The target is a DUF6723 family protein from Paraburkholderia, possibly a single domain of it.

Target sequence: MMVRRKMLITPSGKLAPDSSDDYVAYVTTSFEPLKGFFGELTIVRTTDGRKLYPFVGASRIGPYPTIDEARGGAAAAAAQFIEADLLNPE

Starting nanobody, numbered sequentially along the chain: QVQLVESGGGLVQAGGSLRLSCAASGSTSNIQVMGWYRQAPGKQREVVATSLLDGKTLYADSVKGRFTISRDNDKNTVDLQMNNLKPEDTADYYCRATKIGPGYYLEYYWGQGTQVTVSS

Predicted starting complex, target first:
């Protein structure tokens, strides 16, 4: 089980990811006065335990005027990062 | 709970075209991502194309320039226009939808698949 504060992942032992089932994504939000809502995203690849998001230099997800839009933005970003990782093997 | 129903698969000669369609029903609010995947015999399932809620699209390198994904957020449908089909495009094609679940983890829903066969 992964939680946002401390992500503990036991790698599956697969050599490479081959589906979205090989990732776990956790999506929540934050609020900044004067800016709005931001998506808070964590992605871990379960094959080797690597954290794909956040990474150094990652752009923030937001701001959005509503919490639901921030949630949607973060979920969309998660899908984008996972699919990009699947398409570009490493 | 989301149900996905694919249609449009079939047999086509190389160089031909097909259009796949996928309709989502059930608890379709908050579907964030819809996309198409495929699995050829003896191969792992792979992503073909995805459509994000904001209109961004992603494509596998093998289909860029030949396939076009389109999404209608009001109807909760996603279509895949496949042009210039090749025998290597032969596969079962699956629709997938992604939602945020109650625990804030992403949830994935799959369709039953539609077969595309491209003959030489």
């Amino acid at each position: 089980m992964m939680v946002r504060r401390k992500m503990l992942i036991t790698p599956s032992g697969k050599l490479a990811p081959d589906s979205s089932d090989d990732y776990v994504a956790y999506v929540t939000t934050s609020f900044e006065p004067l800016k709005g809502f931001f998506g808070e995203l964590t992605i871990v690849r379960t094959t080797d335990g690597r954290k794909l998001y956040p990474f150094v230099g990652a752009s923030r997800i937001g701001p959005y005027p509503t919490i639901d839009e921030a949630r949607g933005g973060a979920a969309a970003a998660a899908a984008q990062f996972i699919e990009a990782d699947l398409l570009n093997p490493e | 709970q989301v149900q996905l129903v694919e249609s449009g698969g079939g047999l086509v000669q190389a160089g031909g075209s097909l259009r796949l369609s996928c309709a989502a029903s059930g608890s379709t609010s908050n579907i964030q991502v819809m996309g198409w995947y495929r699995q050829a015999p003896g191969k792992q399932r792979e992503v073909v194309a995805t459509s994000l809620l904001d209109g961004k699209t992603l494509y596998a390198d093998s289909v860029k320039g030949r396939f076009t994904i389109s999404r209608d957020n009001d109807k909760n449908t996603v279509d895949l226009q496949m042009n210039n089909l090749k025998p290597e495009d032969t596969a079962d094609y699956y629709c997938r939808a992604t939602k945020i679940g109650p625990g804030y983890y992403l949830e994935y829903y799959w369709g039953q698949g539609t077969q595309v066969t491209v003959s030489s």

All structures and binding outcomes described here come from computation, and none has been measured.

## Trial 1: positions 33 and 100

Substituting valine 33 to tryptophan in CDR1 and isoleucine 100 to glutamine in CDR3 has a negative predicted effect. In the starting design, Val33 rests against target Ala79 and Ile100 against target Arg71. The variant has no reliable pose, so crowding by tryptophan and loss of nonpolar contact are only possible explanations. The starting design remains the parent sequence.

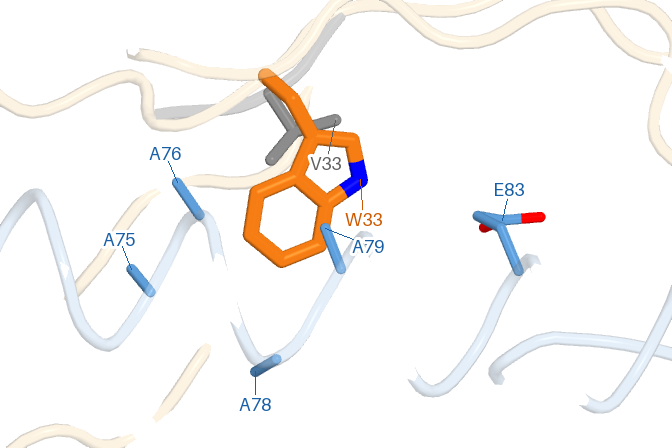
Valine 33 to tryptophan is overlaid on the earlier pose near target Ala75, Ala79 and Glu83, with the old side chain gray, the new one orange and the target blue. Only one of the repeated predictions is pictured each time, with dashes for its possible hydrogen bonds; only those that persist from model to model count as bonds in the text.

## Trial 2: positions 103, 104 and 105

Predicted affinity rises with glycine 103 to asparagine, tyrosine 104 to phenylalanine and tyrosine 105 to arginine, all in CDR3. Previously, Gly103 grazes target Tyr26, Tyr104 contacts Tyr26 and pairs backbones with Val27, and Tyr105 lies against target Met1, Met2, Val24 and Tyr26. None of the replacements holds a persistent contact, and binder Arg96 loses its salt bridge to target Glu83. The contacts do not explain the gain. This variant becomes the parent sequence.

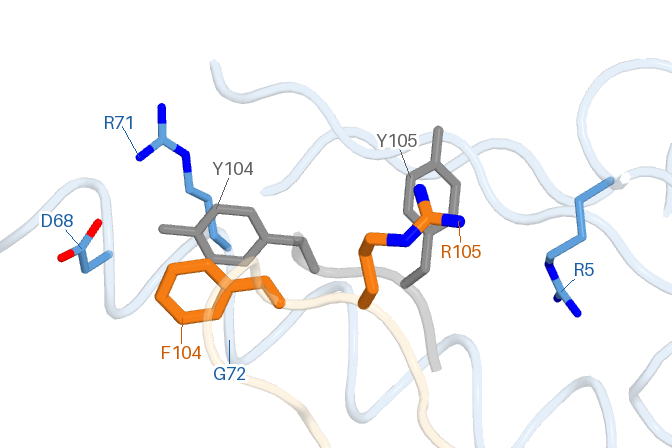
Tyrosine 104 to phenylalanine and tyrosine 105 to arginine are overlaid near target Arg5, Asp68, Arg71 and Gly72.

## Trial 3: positions 29, 54 and 59

Serine 29 to phenylalanine in CDR1, with aspartate 54 to glycine and tyrosine 59 to phenylalanine in CDR2, is predicted to be advantageous. None of the old residues engages the target consistently, and of the new ones only Phe59 brushes it, at Leu87. The pose shifts, however: framework Arg45 gains a salt bridge to target Asp18, while binder Thr50 hydrogen-bonds to target Glu83 and Leu52 packs against it. The benefit is therefore probably indirect. All three substitutions are carried forward.

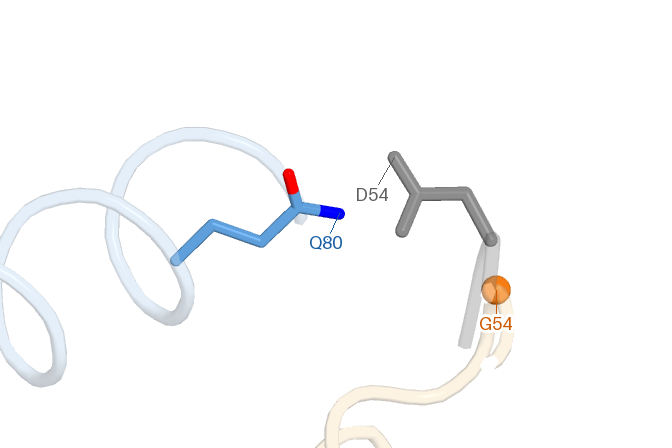
Aspartate 54 to glycine is shown with target Gln80.

## Trial 4: positions 52 and 59

Leucine 52 to tryptophan and phenylalanine 59 to glutamate, both in CDR2, are predicted to destabilize the complex severely. Leu52 in the parent sequence fits against target Gln80 and Glu83, and Phe59 skims target Leu87. No dependable pose emerges. The indole may be too large, or the new charge may be unwelcome near a leucine and an acidic residue. Neither substitution is kept.

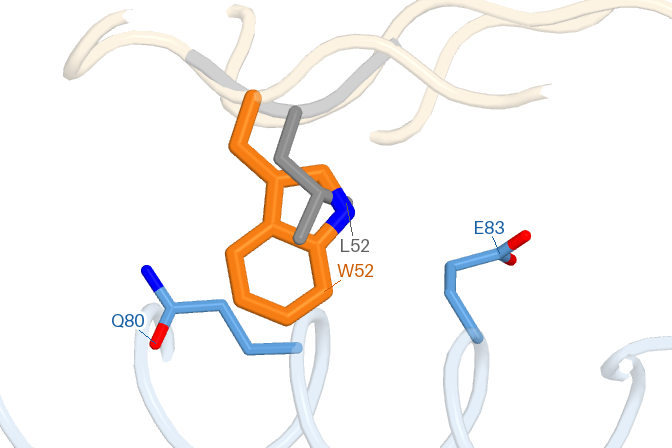
Leucine 52 to tryptophan is shown with target Gln80 and Glu83.

## Trial 5: positions 59 and 105

With phenylalanine 59 to asparagine and arginine 105 to glycine, predicted affinity falls. Asn59 keeps the faint contact with target Leu87, and binder position 105 stays unengaged. Elsewhere, binder Val33 gains contact with target Ala79, but the Arg45 salt bridge to target Asp18 disappears, as does the packing of Leu52 and Leu58 on target Glu83. These distant losses may account for the decline. The parent sequence stands.

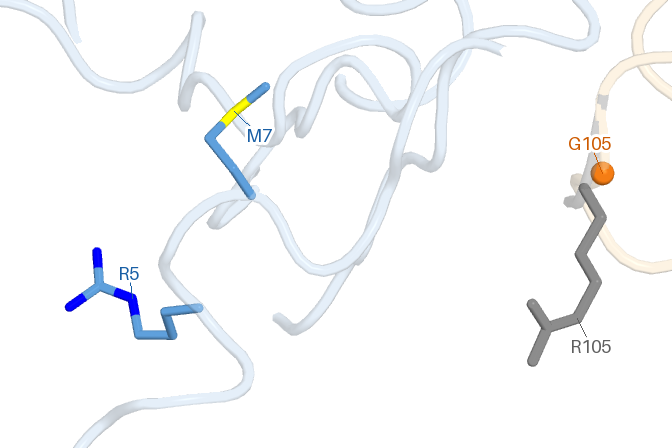
Arginine 105 to glycine is shown with target Arg5 and Met7.

## Trial 6: positions 32, 59 and 105

The predicted effect of glutamine 32 to glutamate, phenylalanine 59 to tyrosine and arginine 105 to tyrosine is negative. The binder docks differently. In CDR1, Glu32 trades light contact with target Ala76 and Ala79 for a salt bridge to Arg71. Tyr59 leaves target Leu87, and Tyr105 regains its original contact with target Val24 and Tyr26. The added interactions apparently do not compensate for the changed pose, and the variant is dropped.

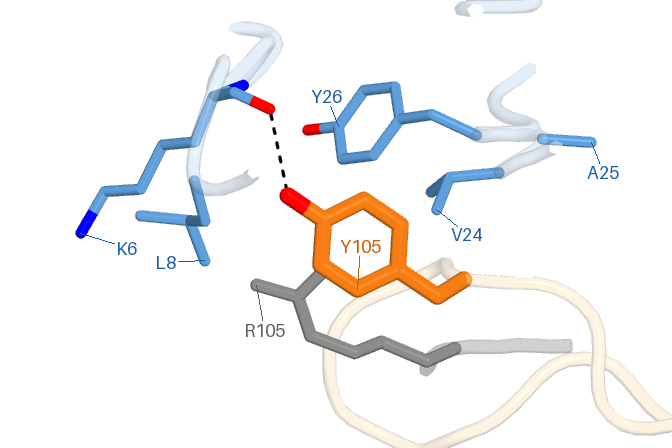
Arginine 105 to tyrosine is overlaid near target Val24, Ala25 and Tyr26.

## Trial 7: positions 96 and 104

Arginine 96 to glutamine and phenylalanine 104 to arginine, both in CDR3, are predicted to be highly damaging. In the parent sequence, Arg96 hydrogen-bonds to target Ser20 and forms a salt bridge with Asp21, while Phe104 now lies on target Asp68, Arg71 and Gly72. In the variant's altered pose, neutral Gln96 only grazes target Ala79, and Arg104 moves to target Val27 and Thr28. Losing a charge pair and an aromatic contact together plausibly explains the large drop. Both are discarded.

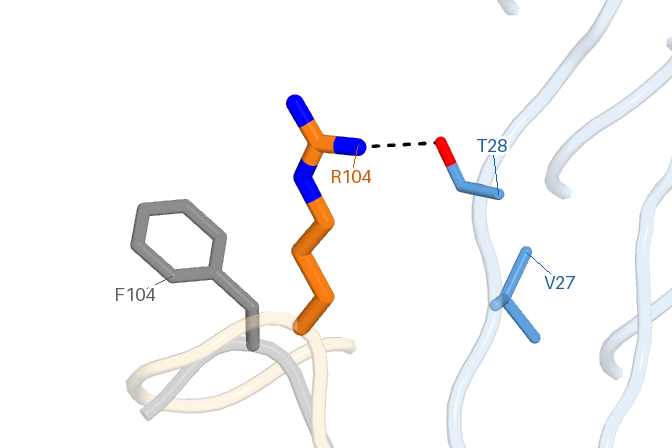
Phenylalanine 104 to arginine is overlaid near target Val27 and Thr28.

## Trial 8: positions 33, 52 and 104

Predicted affinity falls on combining valine 33 to asparagine, leucine 52 to tyrosine and phenylalanine 104 to tryptophan. Val33 and Leu52 both pack against target Glu83 in the parent sequence. In a different pose, Asn33 hydrogen-bonds to the backbone of target Gly72, Tyr52 covers Gly72 and Gly73, and Trp104 moves to target Val27 and Thr28. Giving up the compact packing around Glu83 may contribute. The parent sequence is retained.

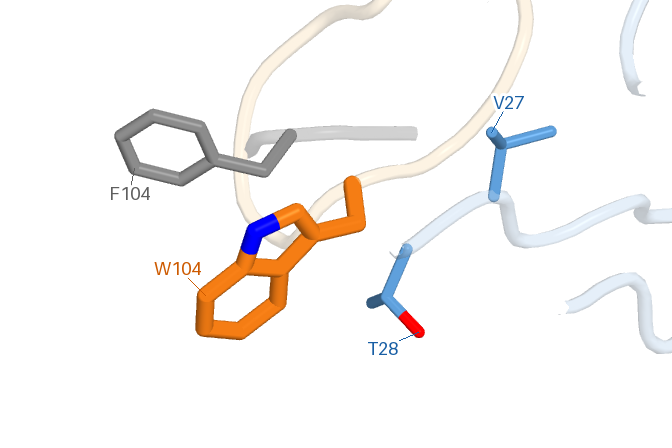
Phenylalanine 104 to tryptophan is overlaid near target Val27 and Thr28.

## Trial 9: positions 100, 104 and 105

Isoleucine 100 to glutamine, phenylalanine 104 to methionine and arginine 105 to tryptophan have a strongly negative predicted effect. Ile100 in the parent sequence covers target Ala75 and Ala76, a nonpolar patch that offers an amide little. The Phe104 ring is also removed, whereas Arg105 has no lasting contact to lose. With no reliable pose, the cause stays uncertain, and the variant is set aside.

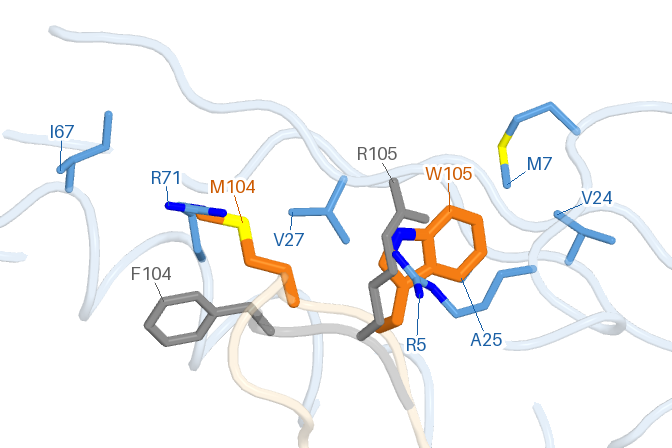
Phenylalanine 104 to methionine and arginine 105 to tryptophan are overlaid near target Arg5, Met7, Val27 and Arg71.

## Trial 10: positions 100 and 104

Isoleucine 100 to leucine with phenylalanine 104 to tryptophan is predicted to destabilize the complex. The pose changes, taking Leu100 from target Ala75 and Ala76 to Arg71. Trp104 again pairs backbones with target Val27 and contacts Thr28. Both replacements are hydrophobic, which suggests that shape matters as well. Neither is adopted.

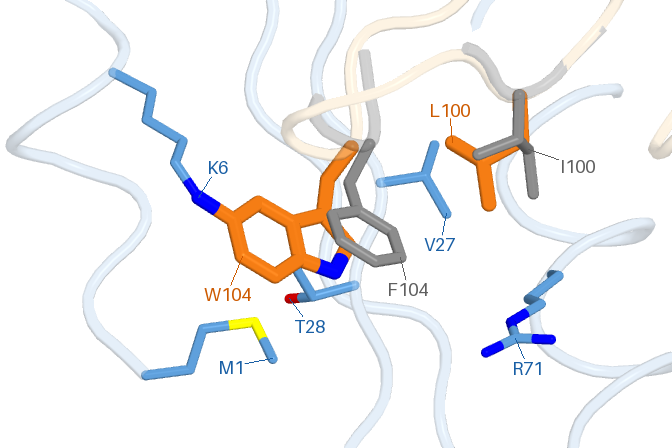
Isoleucine 100 to leucine and phenylalanine 104 to tryptophan are overlaid near target Val27, Thr28 and Arg71.

## Trial 11: positions 100 and 104

For isoleucine 100 to methionine and phenylalanine 104 to threonine, predicted affinity falls sharply. In the altered pose, Met100 leaves the target alanines for Val27 and Arg71, and Thr104 hydrogen-bonds through its backbone to target Val27. The starting Tyr104 makes that same bond. It needs no particular side chain, so it may be a fallback when the helical site fits poorly. The parent sequence is unchanged.

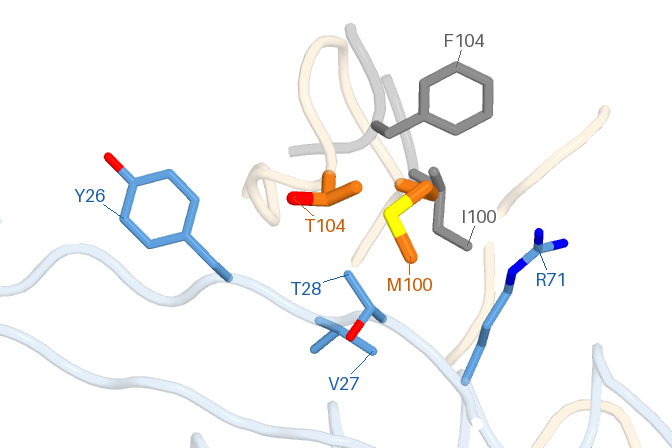
Isoleucine 100 to methionine and phenylalanine 104 to threonine are overlaid near target Tyr26, Val27, Thr28 and Arg71.

## Trial 12: positions 104, 106 and 108

Three CDR3 substitutions, phenylalanine 104 to arginine, leucine 106 to asparagine and tyrosine 108 to phenylalanine, are predicted to be severely damaging. In the parent sequence, Leu106 sits on target Ala75, Ala78 and Ala79, and Tyr108 on target Ser20. The variant cannot be placed with confidence. Asparagine probably suits the alanine surface poorly, and Arg104 could be repelled by target Arg71. None is carried forward.

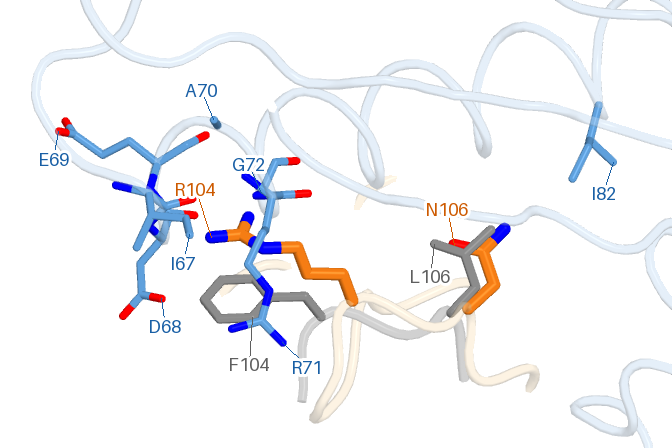
Phenylalanine 104 to arginine and leucine 106 to asparagine are overlaid near target Asp68, Arg71, Gly72 and Ile82.

## Trial 13: positions 32, 52 and 96

The predicted effect is strongly negative for glutamine 32 to histidine, leucine 52 to tyrosine and arginine 96 to glycine. Gln32 contributes only light contact, but glycine cannot replace the bonds from Arg96 to target Ser20 and Asp21, and Tyr52 may crowd target Gln80 and Glu83. No trustworthy pose is available to test these ideas. The parent sequence stays.

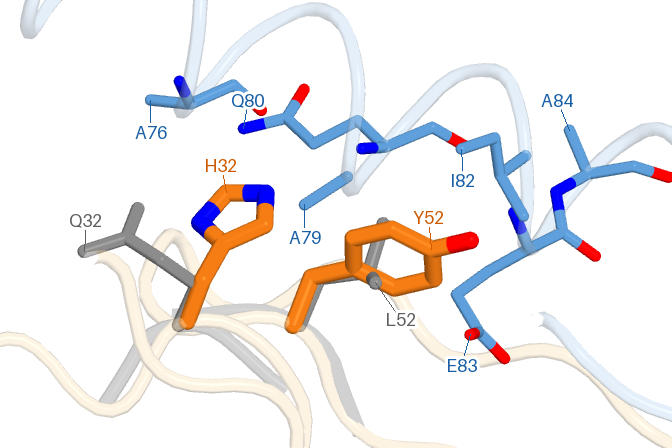
Glutamine 32 to histidine and leucine 52 to tyrosine are overlaid near target Ala76, Ala79, Gln80 and Glu83.

## Trial 14: positions 106 and 108

Leucine 106 to isoleucine and tyrosine 108 to leucine are predicted to destabilize the complex markedly. In a different pose, Ile106 keeps target Ala75 but exchanges Ala78 and Ala79 for Ala25 and Val27, pairing backbones with Ala25. Leu108 only skims target Ser20, Ala79 and Ile82. Branching closer to the backbone at 106 or losing the ring at 108 could be responsible. The variant is not kept.

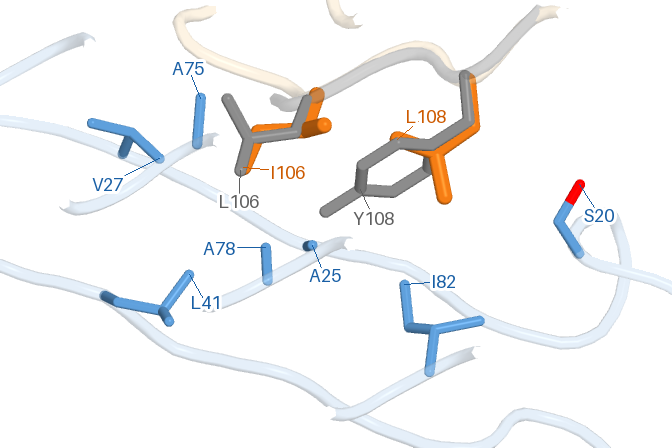
Leucine 106 to isoleucine and tyrosine 108 to leucine are overlaid near target Ser20, Ala25, Val27 and Ala75.

## Trial 15: positions 105 and 108

Arginine 105 to glutamate and tyrosine 108 to histidine are predicted to stabilize the complex. His108 hydrogen-bonds to target Ser20, where Tyr108 only packs; a smaller ring with polar nitrogens is a reasonable partner for a loop serine. Glu105, like the arginine before it, has no persistent contact. The new bond may explain the gain, although the charge reversal could also contribute. This variant becomes the parent sequence.

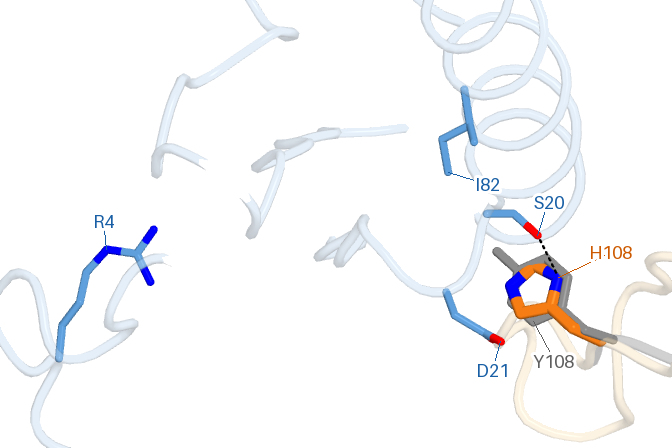
Tyrosine 108 to histidine is shown with target Arg4, Ser20, Asp21 and Ile82.

## Trial 16: positions 103, 104 and 106

Predicted affinity falls with asparagine 103 to glutamate, phenylalanine 104 to tyrosine and leucine 106 to phenylalanine. Glu103 loses a marginal contact with target Arg71. Tyr104 preserves the phenylalanine's packing and adds a hydrogen bond to the backbone of target Asp68, while Phe106 covers the same target alanines as leucine. The contacts give no clear reason for the decline, and the parent sequence is retained.

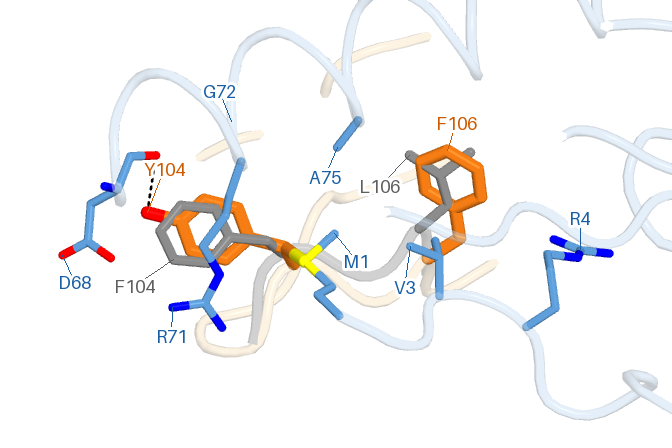
Phenylalanine 104 to tyrosine and leucine 106 to phenylalanine are shown with target Asp68, Arg71, Gly72 and Ala75.

## Trial 17: positions 52, 96 and 100

Leucine 52 to tyrosine, arginine 96 to tyrosine and isoleucine 100 to threonine are predicted to be very damaging. They add bulk beside target Gln80 and Glu83, remove the charge facing target Asp21, and put a smaller, polar residue over target Ala75 and Ala76. Any of these could matter, and no credible pose results. All three are dropped.

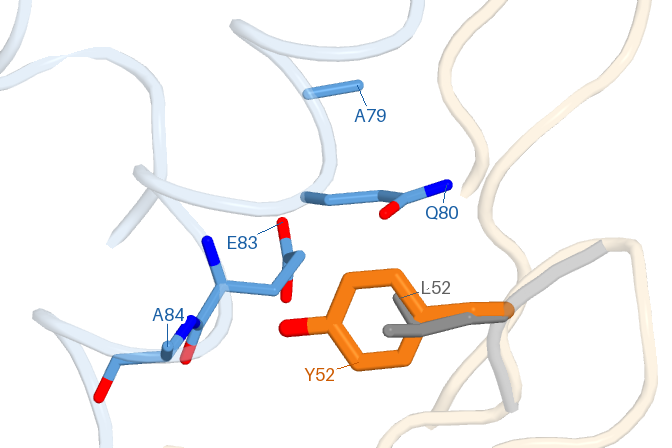
Leucine 52 to tyrosine is overlaid near target Ala79, Gln80, Glu83 and Ala84.

## Trial 18: positions 104 and 106

With phenylalanine 104 to serine and leucine 106 to methionine, predicted affinity falls steeply. Ser104 retains target Arg71 but no longer reaches Asp68 or Gly72. Met106 keeps target Ala79 and gains Ile82 while leaving Ala75 and Ala78, and binder Ile100 loses target Ala76. Thinner coverage of the helical surface is the likely cause. The parent sequence stands.

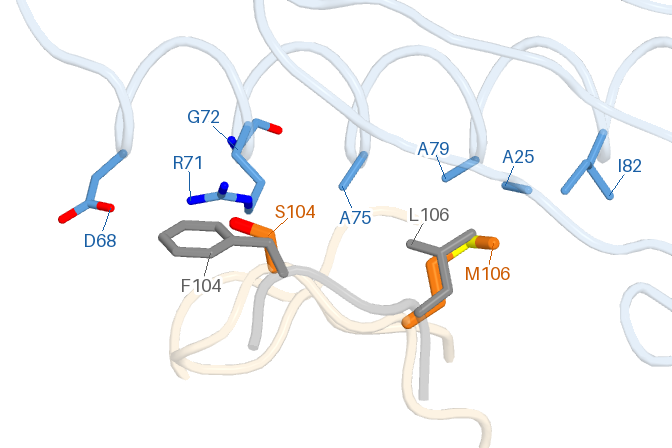
Phenylalanine 104 to serine and leucine 106 to methionine are shown with target Asp68, Arg71, Gly72, Ala75, Ala79 and Ile82.

## Trial 19: positions 58, 100 and 104

Leucine 58 to isoleucine in CDR2, isoleucine 100 to methionine and phenylalanine 104 to tyrosine have a large negative predicted effect. Leu58 in the parent sequence lies against target Glu83 and Leu87, and the other two cover the helical surface from target Asp68 to Ala76. The variant has no reliable pose. Since Tyr104 can occupy its site in trial 16, the reshaped aliphatic side chains may matter more, though this is not isolated. The variant is discarded.

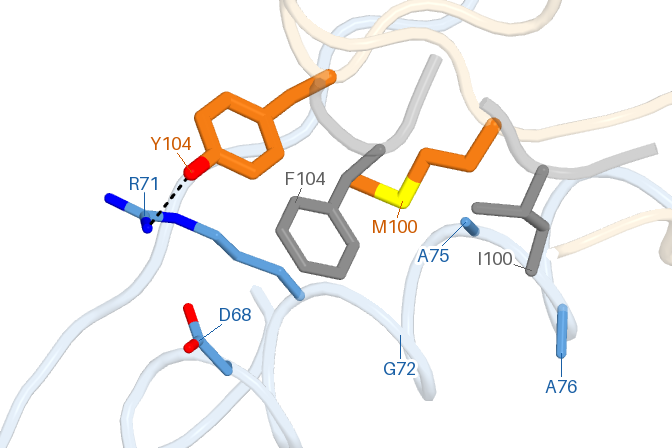
Isoleucine 100 to methionine and phenylalanine 104 to tyrosine are overlaid near target Asp68, Arg71, Gly72, Ala75 and Ala76.

## Final design and target preferences

The best design comes from trial 15. Its predicted binding is far better than that of the starting nanobody, and its modelled interface is moderately confident. It differs from the start by Phe29, Gly54, Phe59, Asn103, Phe104, Glu105 and His108.

Final sequence: QVQLVESGGGLVQAGGSLRLSCAASGSTFNIQVMGWYRQAPGKQREVVATSLLGGKTLFADSVKGRFTISRDNDKNTVDLQMNNLKPEDTADYYCRATKIGPNFELEHYWGQGTQVTVSS

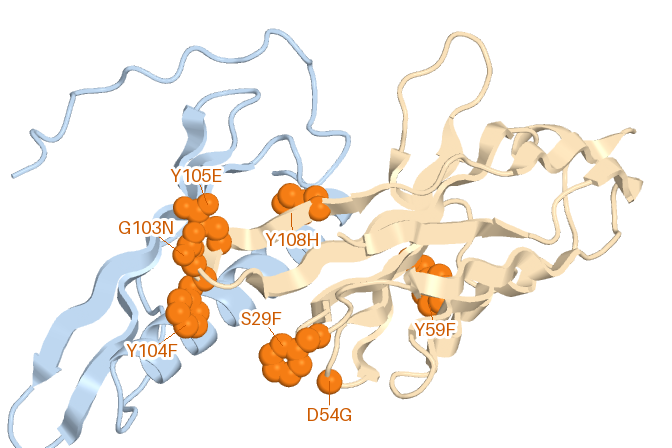
The final complex is shown with the target pale blue, the binder pale orange and the side chains that differ from the start as orange spheres.

The predictions favor close nonpolar packing along the target's helical surface. In CDR3, this means Phe104 on target Asp68, Arg71 and Gly72, with Ile100 and Leu106 over the alanines from Ala75 to Ala79. Further along, compact aliphatic residues at binder Val33, Val47, Leu52 and Leu58 cover target Gln80, Glu83, Leu86 and Leu87, and the Thr50 hydroxyl bonds to Glu83.

At the target's acidic loop, the predictions favor positive charges and hydrogen-bonding groups: binder Arg45 and Gln44 at Asp18, Arg96 at Ser20 and Asp21, and His108 at Ser20. Framework Tyr37 and Trp110 pack against target Ser19.

The predictions disfavor variants that put large aromatics at binder position 52, remove Arg96, or replace Ile100, Phe104 or Leu106, even conservatively. They also disfavor poses that return CDR3 to target Val24 through Thr28. Because every trial combines substitutions, these preferences describe recurring patterns, and no single substitution's effect is established.